# A nanobody against an archaeal ArsR family regulator

A methionine on a helix of the target, an archaeal ArsR family transcriptional regulator, lay amid the nonpolar side chains of the starting nanobody. Charged residues and a pair of tryptophans filled out the site. All structures and effects on binding described here were computed, and none was measured in the laboratory.

Target sequence: MKTLSDEEAEKFIMNILREKGKMKTGDVEKEMEKLGAKCPDESVRFLSMLRMKNKIKGKLSVEDKGWMWWI

Starting nanobody: QVQLQESGGGLVQAGGSLRLSCAASGRTSGLHIMGWFRQAPGKEREFVAAVNLSSGSTYYADSVKGRFTISRDNAKNTVFLQMNSLKPEDTAVYYCAGVVISKSSGGHQITMYWGKGTQVTVSS

Predicted complex (target, then binder):
């Protein structure tokens, strides 16, 4: 298990969303774990930075009971 | 509630410099990201710069790299945007933004707060 840098975490997240589409925060974490990687802090912080930079979209979903993220 | 107050905007000649400040106040617990956006007349609001308040990592739009520097004052929840080598194309209203992330029993709450904006005008 490799703890990523901030930049690496953003790149891994972008690749996961590009390949697998819309998913919950926890699903991003699971996909990262499958790749042997983890964010250097809570993944939601990196997802939020990507959203602020307009690289991804995010919305709180009542139906899914959490934040959903997608490109 | 988080309040964001910008200052430092104004009129400057091309090639000049300005330093913007944004002070965060109120319930700043959970404030993890601060940054700057800008909006020129007739254009969409665009990302300028941001800083991760935990790690200190900084991010810049390509159009400002090498000319603008974002920094912070941890003691006061204040961020700064040093704008050097200003161009007429940098003319815009500059908005401070902050992202608050908090955890509740049902998951994370993520809220983006905006300042009221400060005008920057760069004359040729």
């Amino acid at each position: 298990m490799k703890t990523l840098s901030d930049e690496e975490a953003e790149k891994f997240i972008m690749n996961i969303l590009r390949e697998k589409g819309k998913m919950k925060t926890g699903d991003v974490e699971k996909e990262m774990e499958k790749l042997g990687a983890k964010c250097p802090d809570e993944s939601v912080r990196f997802l939020s930075m990507l959203r602020m930079k307009n690289k991804i979209k995010g919305k709180l979903s009542v139906e899914d009971k959490g934040w959903m993220w997608w490109i | 509630q988080v309040q964001l107050q910008e200052s430092g905007g104004g009129l400057v000649q091309a090639g000049g410099s300005l330093r913007l400040s944004c002070a965060a106040s109120g319930r700043t617990s959970g404030l993890h990201i601060m940054g700057w956006f800008r909006q020129a007349p007739g254009k969409e609001r665009e990302f300028v710069a941001a800083v991760n308040l935990s790690s200190g990592s900084t991010y810049y739009a390509d159009s400002v790299k090498g000319r603008f520097t974002i920094s912070r004052d941890n003691a006061k929840n204040t961020v700064f945007l040093q704008m050097n080598s200003l161009k007429p194309e940098d003319t815009a209203v500059y908005y401070c933004a902050g992202v608050v992330i908090s955890k509740s029993s049902g998951g994370h709450q993520i809220t983006m707060y905006w300042g009221k904006g400060t005008q920057v005008t760069v004359s040729s």

Numbering runs sequentially along each chain rather than following an antibody scheme. The target's methionine, M52, shared a helical surface with V44, R45, S48, M49 and K53. Elsewhere the target offered acidic D6 and E10 on another helix, and W67 and W69 on a strand. Every substitution was made in the nanobody, and each design was compared with the baseline, the best design up to that point.

## CDR1 and CDR2 along the central helix

H32Y replaced a CDR1 histidine that lay against the target's R45. The result was a large predicted loss, and the nanobody could no longer be placed reliably on the target. Tyrosine can also stack on arginine, but its longer side chain may not have fitted here.

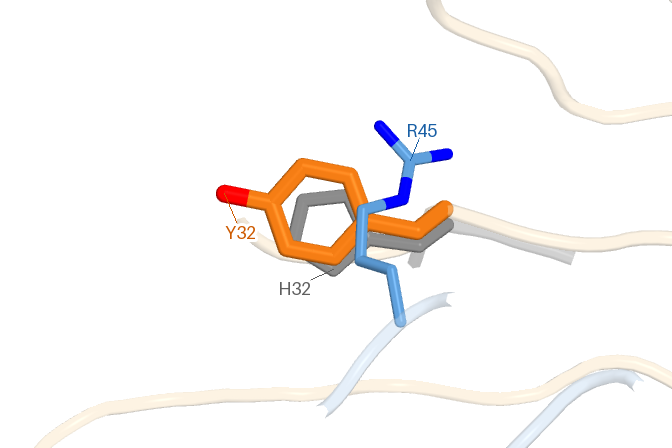
H32Y beside the target's R45, with the old side chain in gray, the new one in orange and target residues in blue. Only one of the repeated predictions is pictured each time, with dashes for its possible hydrogen bonds; the text goes by what most predictions agree on, which may be fewer bonds.

N52V changed a CDR2 asparagine that only grazed the target's D6, F46 and M49. The modelled interaction got weaker, and its geometry became uncertain. Such light contacts explain little, although a branched, nonpolar valine may have suited the loop less well than a polar amide.

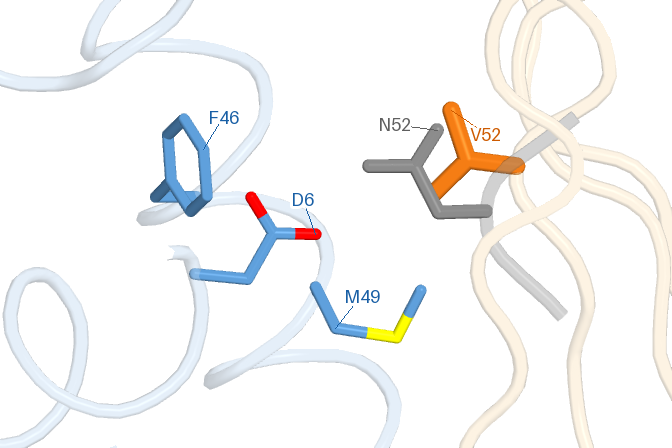
N52V with the target's D6, F46 and M49.

H32Y+G35I+A50V enlarged the histidine beside the target's R45, a CDR1 glycine at the fringe of its M52, and a CDR2 alanine resting on its M49. The predicted effect was strongly negative, with no dependable arrangement of the complex. H32Y had done similar damage alone, so the other substitutions could not be judged.

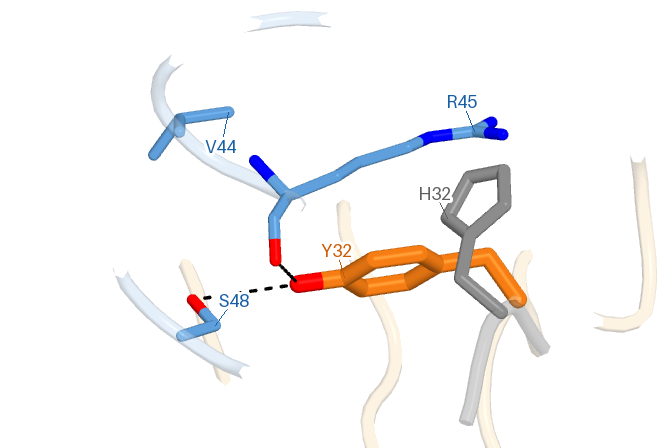
H32Y from this design, near the target's V44, R45 and S48.

G35L altered only the glycine that brushed the target's M52. A large predicted loss followed, and the binding orientation was unresolved. The absence of a side chain here probably left room for the methionine or for neighbouring nanobody residues.

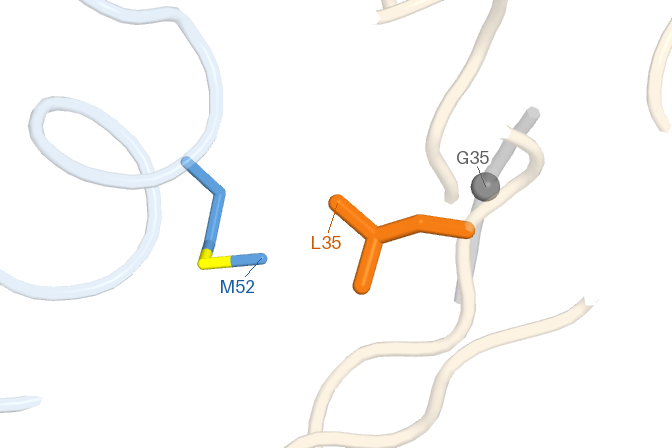
G35L and the target's M52.

## The tryptophan patch and the CDR2 surface

I110L exchanged isomers in CDR3, where isoleucine nestled against the target's V44, W67 and W69. The modelled interaction became much weaker, leaving no trustworthy contacts to inspect. Leucine is equally large and similarly hydrophobic but branches farther from the backbone, which suggests that shape mattered in this patch.

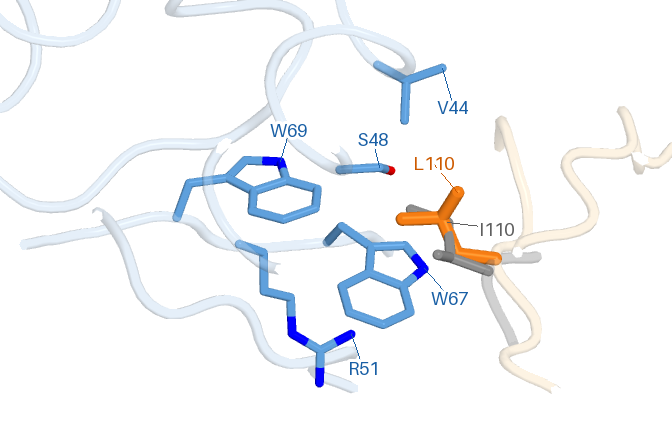
I110L among the target's V44, S48, R51, W67 and W69.

A50D put a carboxylate in place of the methyl group touching the target's M49. The predicted loss was large, and no convincing complex emerged. Burying a charge against methionine would cost hydration with little in return.

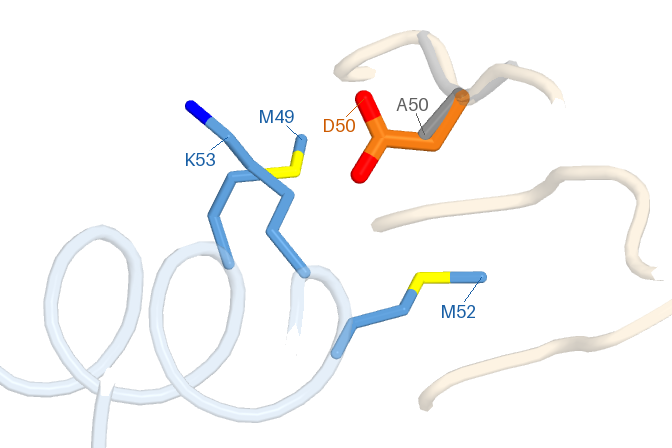
A50D, laid onto the earlier design's pose, with the target's M49, M52 and K53.

S57G removed a CDR2 serine side chain that sat against the target's D6, at a position hydrogen-bonded to it. The predicted effect was negative, and the docking became unreliable. Glycine has no hydroxyl to offer the aspartate and may also have loosened the loop.

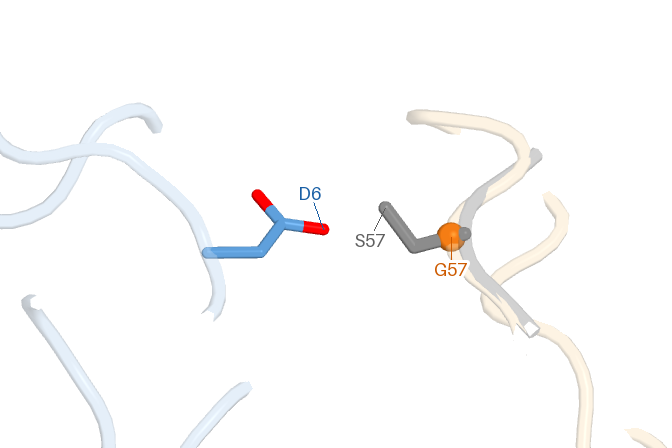
S57G next to the target's D6.

Y59A+A97L+I110L combined changes in CDR2 and CDR3. Y59 had hydrogen-bonded to the target's E10 and lain across its M49 and K53, A97 had skimmed its M52, and I110 had occupied the tryptophan patch. The modelled interaction weakened sharply and had no well-defined geometry. Removing the tyrosine ring was plausibly costly, but I110L alone could account for the outcome.

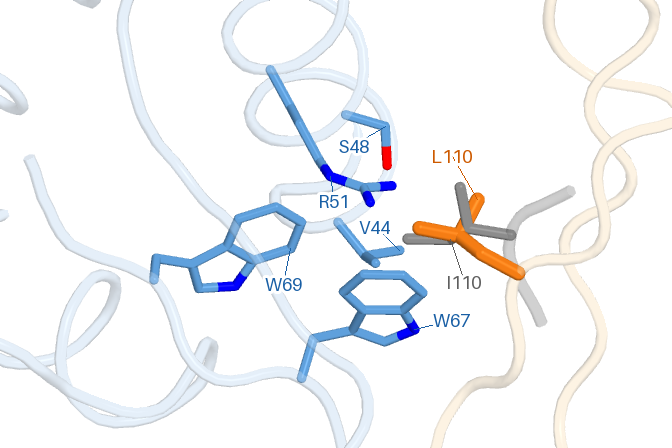
I110L from this design, with the target's V44, W67 and W69.

## Contacts around the methionines and the rim

I33W+V99L+I101L reshaped the nonpolar centre. I33 had contacted the target's S48, M49 and M52, V99 had lightly met its S48 and M52, and I101 had leaned on its V44 and R45. This design gave a large predicted loss and an uncertain placement. Crowding against the helix was a possible cause, though no single substitution could be blamed.

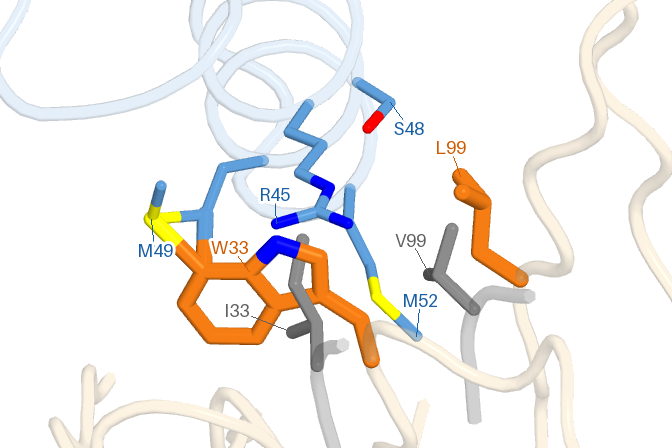
I33W and V99L facing the target's R45, S48, M49 and M52.

I110V shortened the isoleucine that met the target's V44, W67 and W69. The predicted effect was strongly negative, again without a credible complex. Valine keeps the branch near the backbone but lacks one carbon. Taken with I110L, this implied that the patch needed both the reach and the branching of isoleucine.

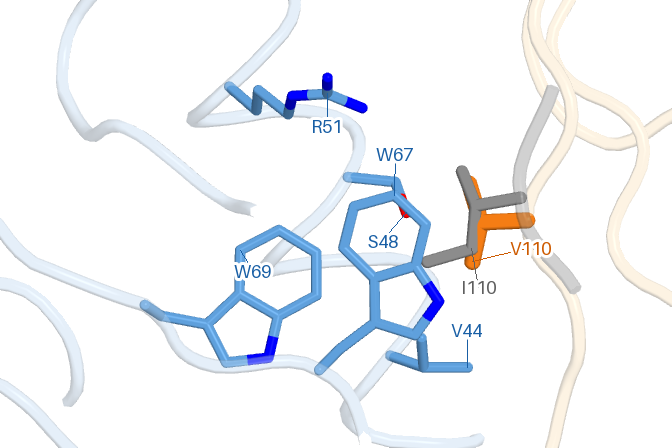
I110V with the target's V44, W67 and W69.

S55Y+A97G+M112I replaced a CDR2 serine hydrogen-bonded to the target's D6, along with CDR3 residues that touched its M52, A97 faintly and M112 more fully. The modelled interaction got much weaker, and the orientation was left in doubt. A bulky ring beside the aspartate or a branched residue beside the methionine might have been responsible.

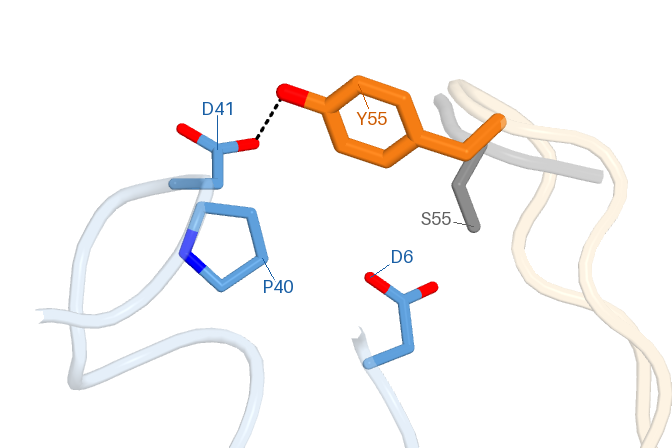
S55Y near the target's D6, P40 and D41.

S54V+S104I+H108Y changed a CDR2 serine hydrogen-bonded to the target's R45, a CDR3 serine with no consistent target contact, and a CDR3 histidine. H108 had hydrogen-bonded to the target's E42, touched its V44 and made a backbone hydrogen bond to its W67. The design brought a predicted gain and became the baseline.

Y108 preserved those interactions and also lay against E42. V54 only grazed the target's D41 and R45, and I104 still had no lasting contact. The larger ring offered a plausible explanation, but its contribution was not isolated.

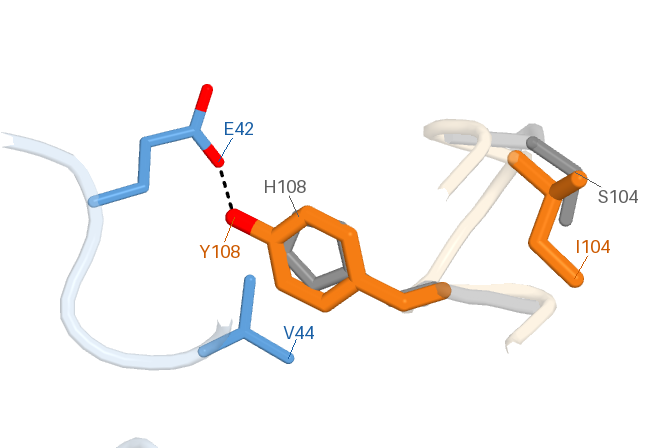
H108Y and S104I, with the target's E42 and V44.

Y59R+I101V+M112I altered the tyrosine spanning the target's E10, M49 and K53, the isoleucine on its V44 and R45, and the methionine on its M52. The predicted loss was large, with no reliable model of the complex. Arginine could in principle pair with E10, but it would also approach positive K53 and lack the tyrosine's ring. The effects of the substitutions could not be separated.

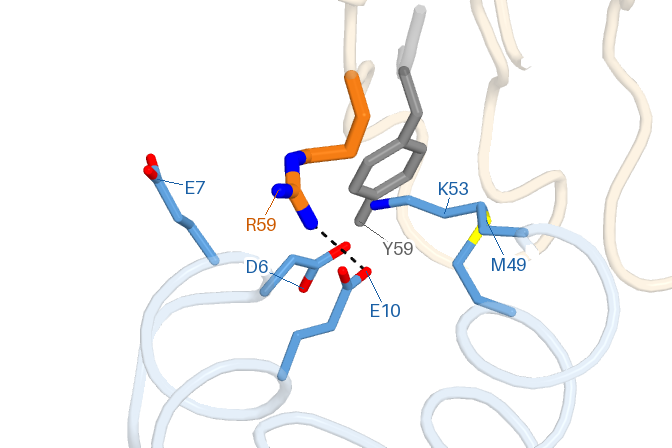
Y59R from this design, with the target's D6, E7, E10, M49 and K53.

## The central helix and its flanks

M112R introduced a charge where the nanobody's methionine had rested on the target's M52. The modelled interaction got stronger, and the substitution was carried forward.

R112 lay near the target's R51, a pairing of like charges that did not explain the gain. CDR2 contacts also shifted. The nanobody's N52 and Y59 gained hydrogen bonds to the target's D41 and D6, respectively, while the S55 bond to D6, the Y59 bond to E10 and the close fit of S57 against D6 disappeared. The benefit may therefore have been indirect.

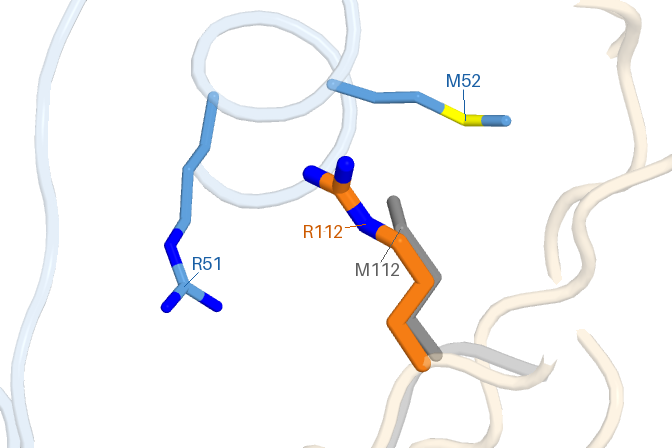
M112R beside the target's R51 and M52.

I33V trimmed the CDR1 isoleucine lying on the target's S48, M49 and M52. Its predicted effect was strongly negative. V33 still reached both methionines but no longer S48, consistent with a poorer fit to the helix surface.

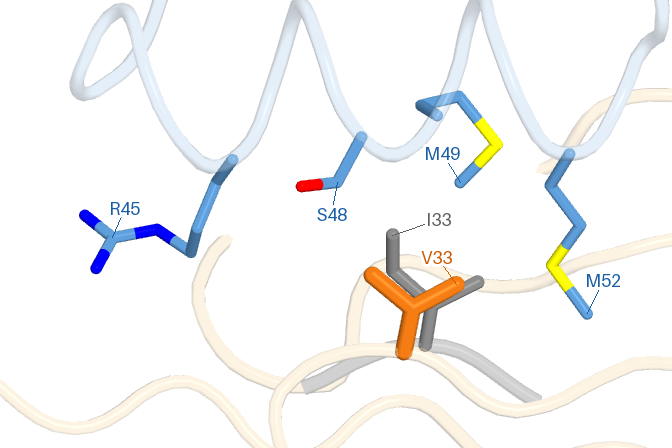
I33V opposite the target's R45, S48, M49 and M52.

V54S restored the original serine at a position where valine, in the current baseline, had settled against the target's R45. A predicted gain made this design the new baseline.

S54 only brushed the target's D41 and R45 and did not recover its initial hydrogen bond. However, S55 and S57 regained their lost contacts with the target's D6, and Y59 again bonded to its E10, while the bonds that had appeared with M112R vanished. A small polar residue perhaps let CDR2 sit better against the acidic helix.

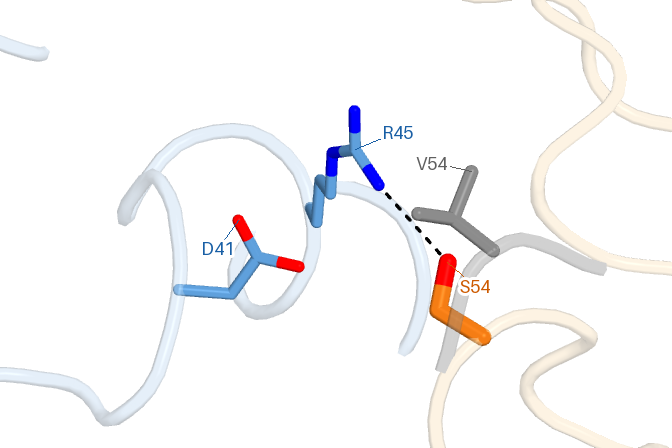
V54S with the target's D41 and R45.

I110W placed an indole where isoleucine had contacted the target's V44, W67 and W69. The modelled interaction became far weaker, and no stable placement was found. Aromatic neighbours did not make an aromatic replacement suitable, presumably because the space fitted isoleucine closely.

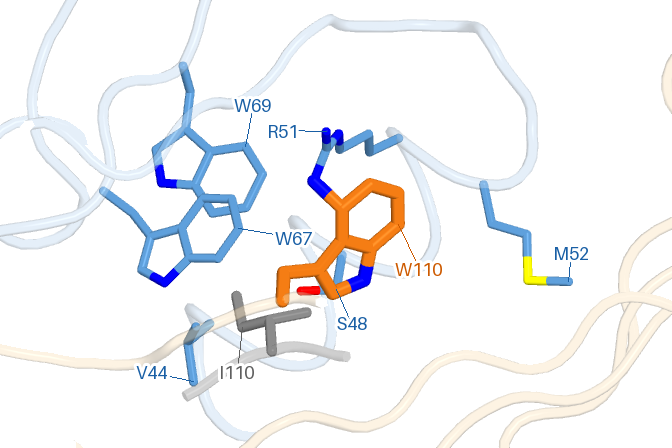
I110W amid the target's V44, R51, M52, W67 and W69.

S55D replaced the serine hydrogen-bonded to the target's D6. It produced a large predicted loss. D55 brought a negative charge close to D6, S57 no longer sat snugly against that residue, and Y59 lost its hold on the target's E10. Repulsion probably displaced this stretch of CDR2.

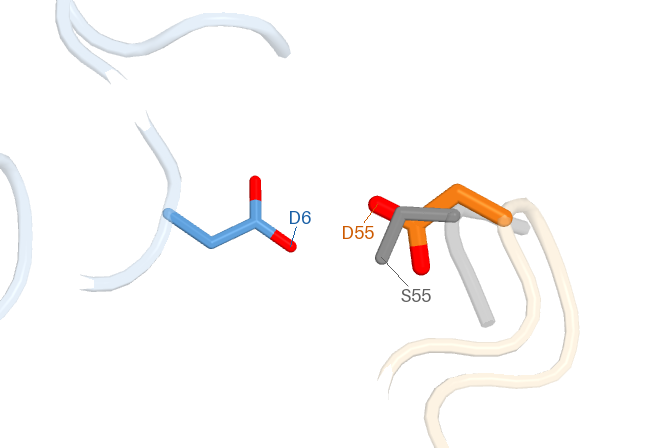
S55D next to the target's D6.

I33L moved the branch point of the side chain covering the target's S48, M49 and M52. The predicted effect was strongly negative. L33 touched the same residues, so the contacts alone gave no explanation. Together with I33V, the result pointed to a preference for isoleucine's particular shape.

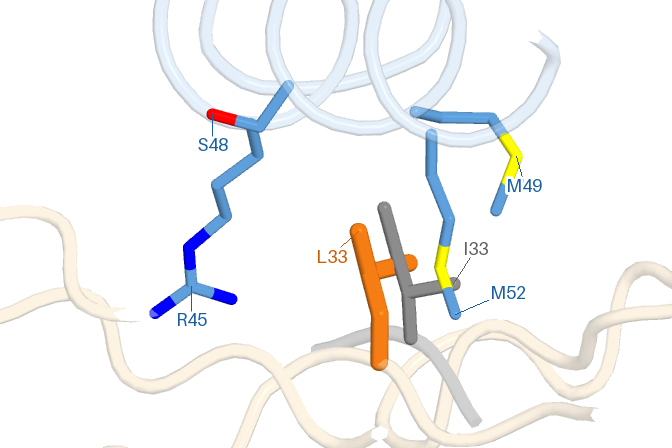
I33L against the target's R45, S48, M49 and M52.

## What the target asks of a binder

The best design was S104I+H108Y+M112R, which showed a large predicted gain over the start and a confidently modelled interface.

Final nanobody: QVQLQESGGGLVQAGGSLRLSCAASGRTSGLHIMGWFRQAPGKEREFVAAVNLSSGSTYYADSVKGRFTISRDNAKNTVFLQMNSLKPEDTAVYYCAGVVISKISGGYQITRYWGKGTQVTVSS

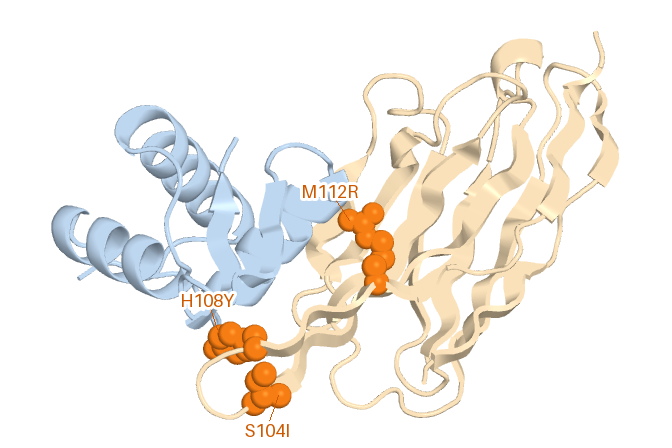
The whole final complex, with the target in pale blue, the nanobody in pale orange and side chains that differ from the start as orange spheres.

The predictions favored closely fitted nonpolar side chains at the centre: I33 on the target's S48, M49 and M52, and I110 on its V44, W67 and W69. The nanobody's I101 covered the target's V44 and R45, while framework F37 and F47 met its M52 and K53. Nearby, the nanobody's small G35 and A50 were preferred, as was H32, which ended up hydrogen-bonded to the target's R45.

At the target's acidic D6 and E10, the predictions favored neutral hydrogen-bonding groups, supplied by S55, S57 and Y59 and supported by polar N52 and S54 in the same loop. The rim of CDR3 allowed more change. In the final model, Y108 kept its contact with the target's V44 and its backbone bond to W67, though not the bond to E42, and R112 lay against the target's M52 despite nearby R51.

The changes to avoid, by these predictions, were reshaping either isoleucine at 33 or 110, adding bulk at 32 or 35, and placing a negative charge against the target's M49 or D6.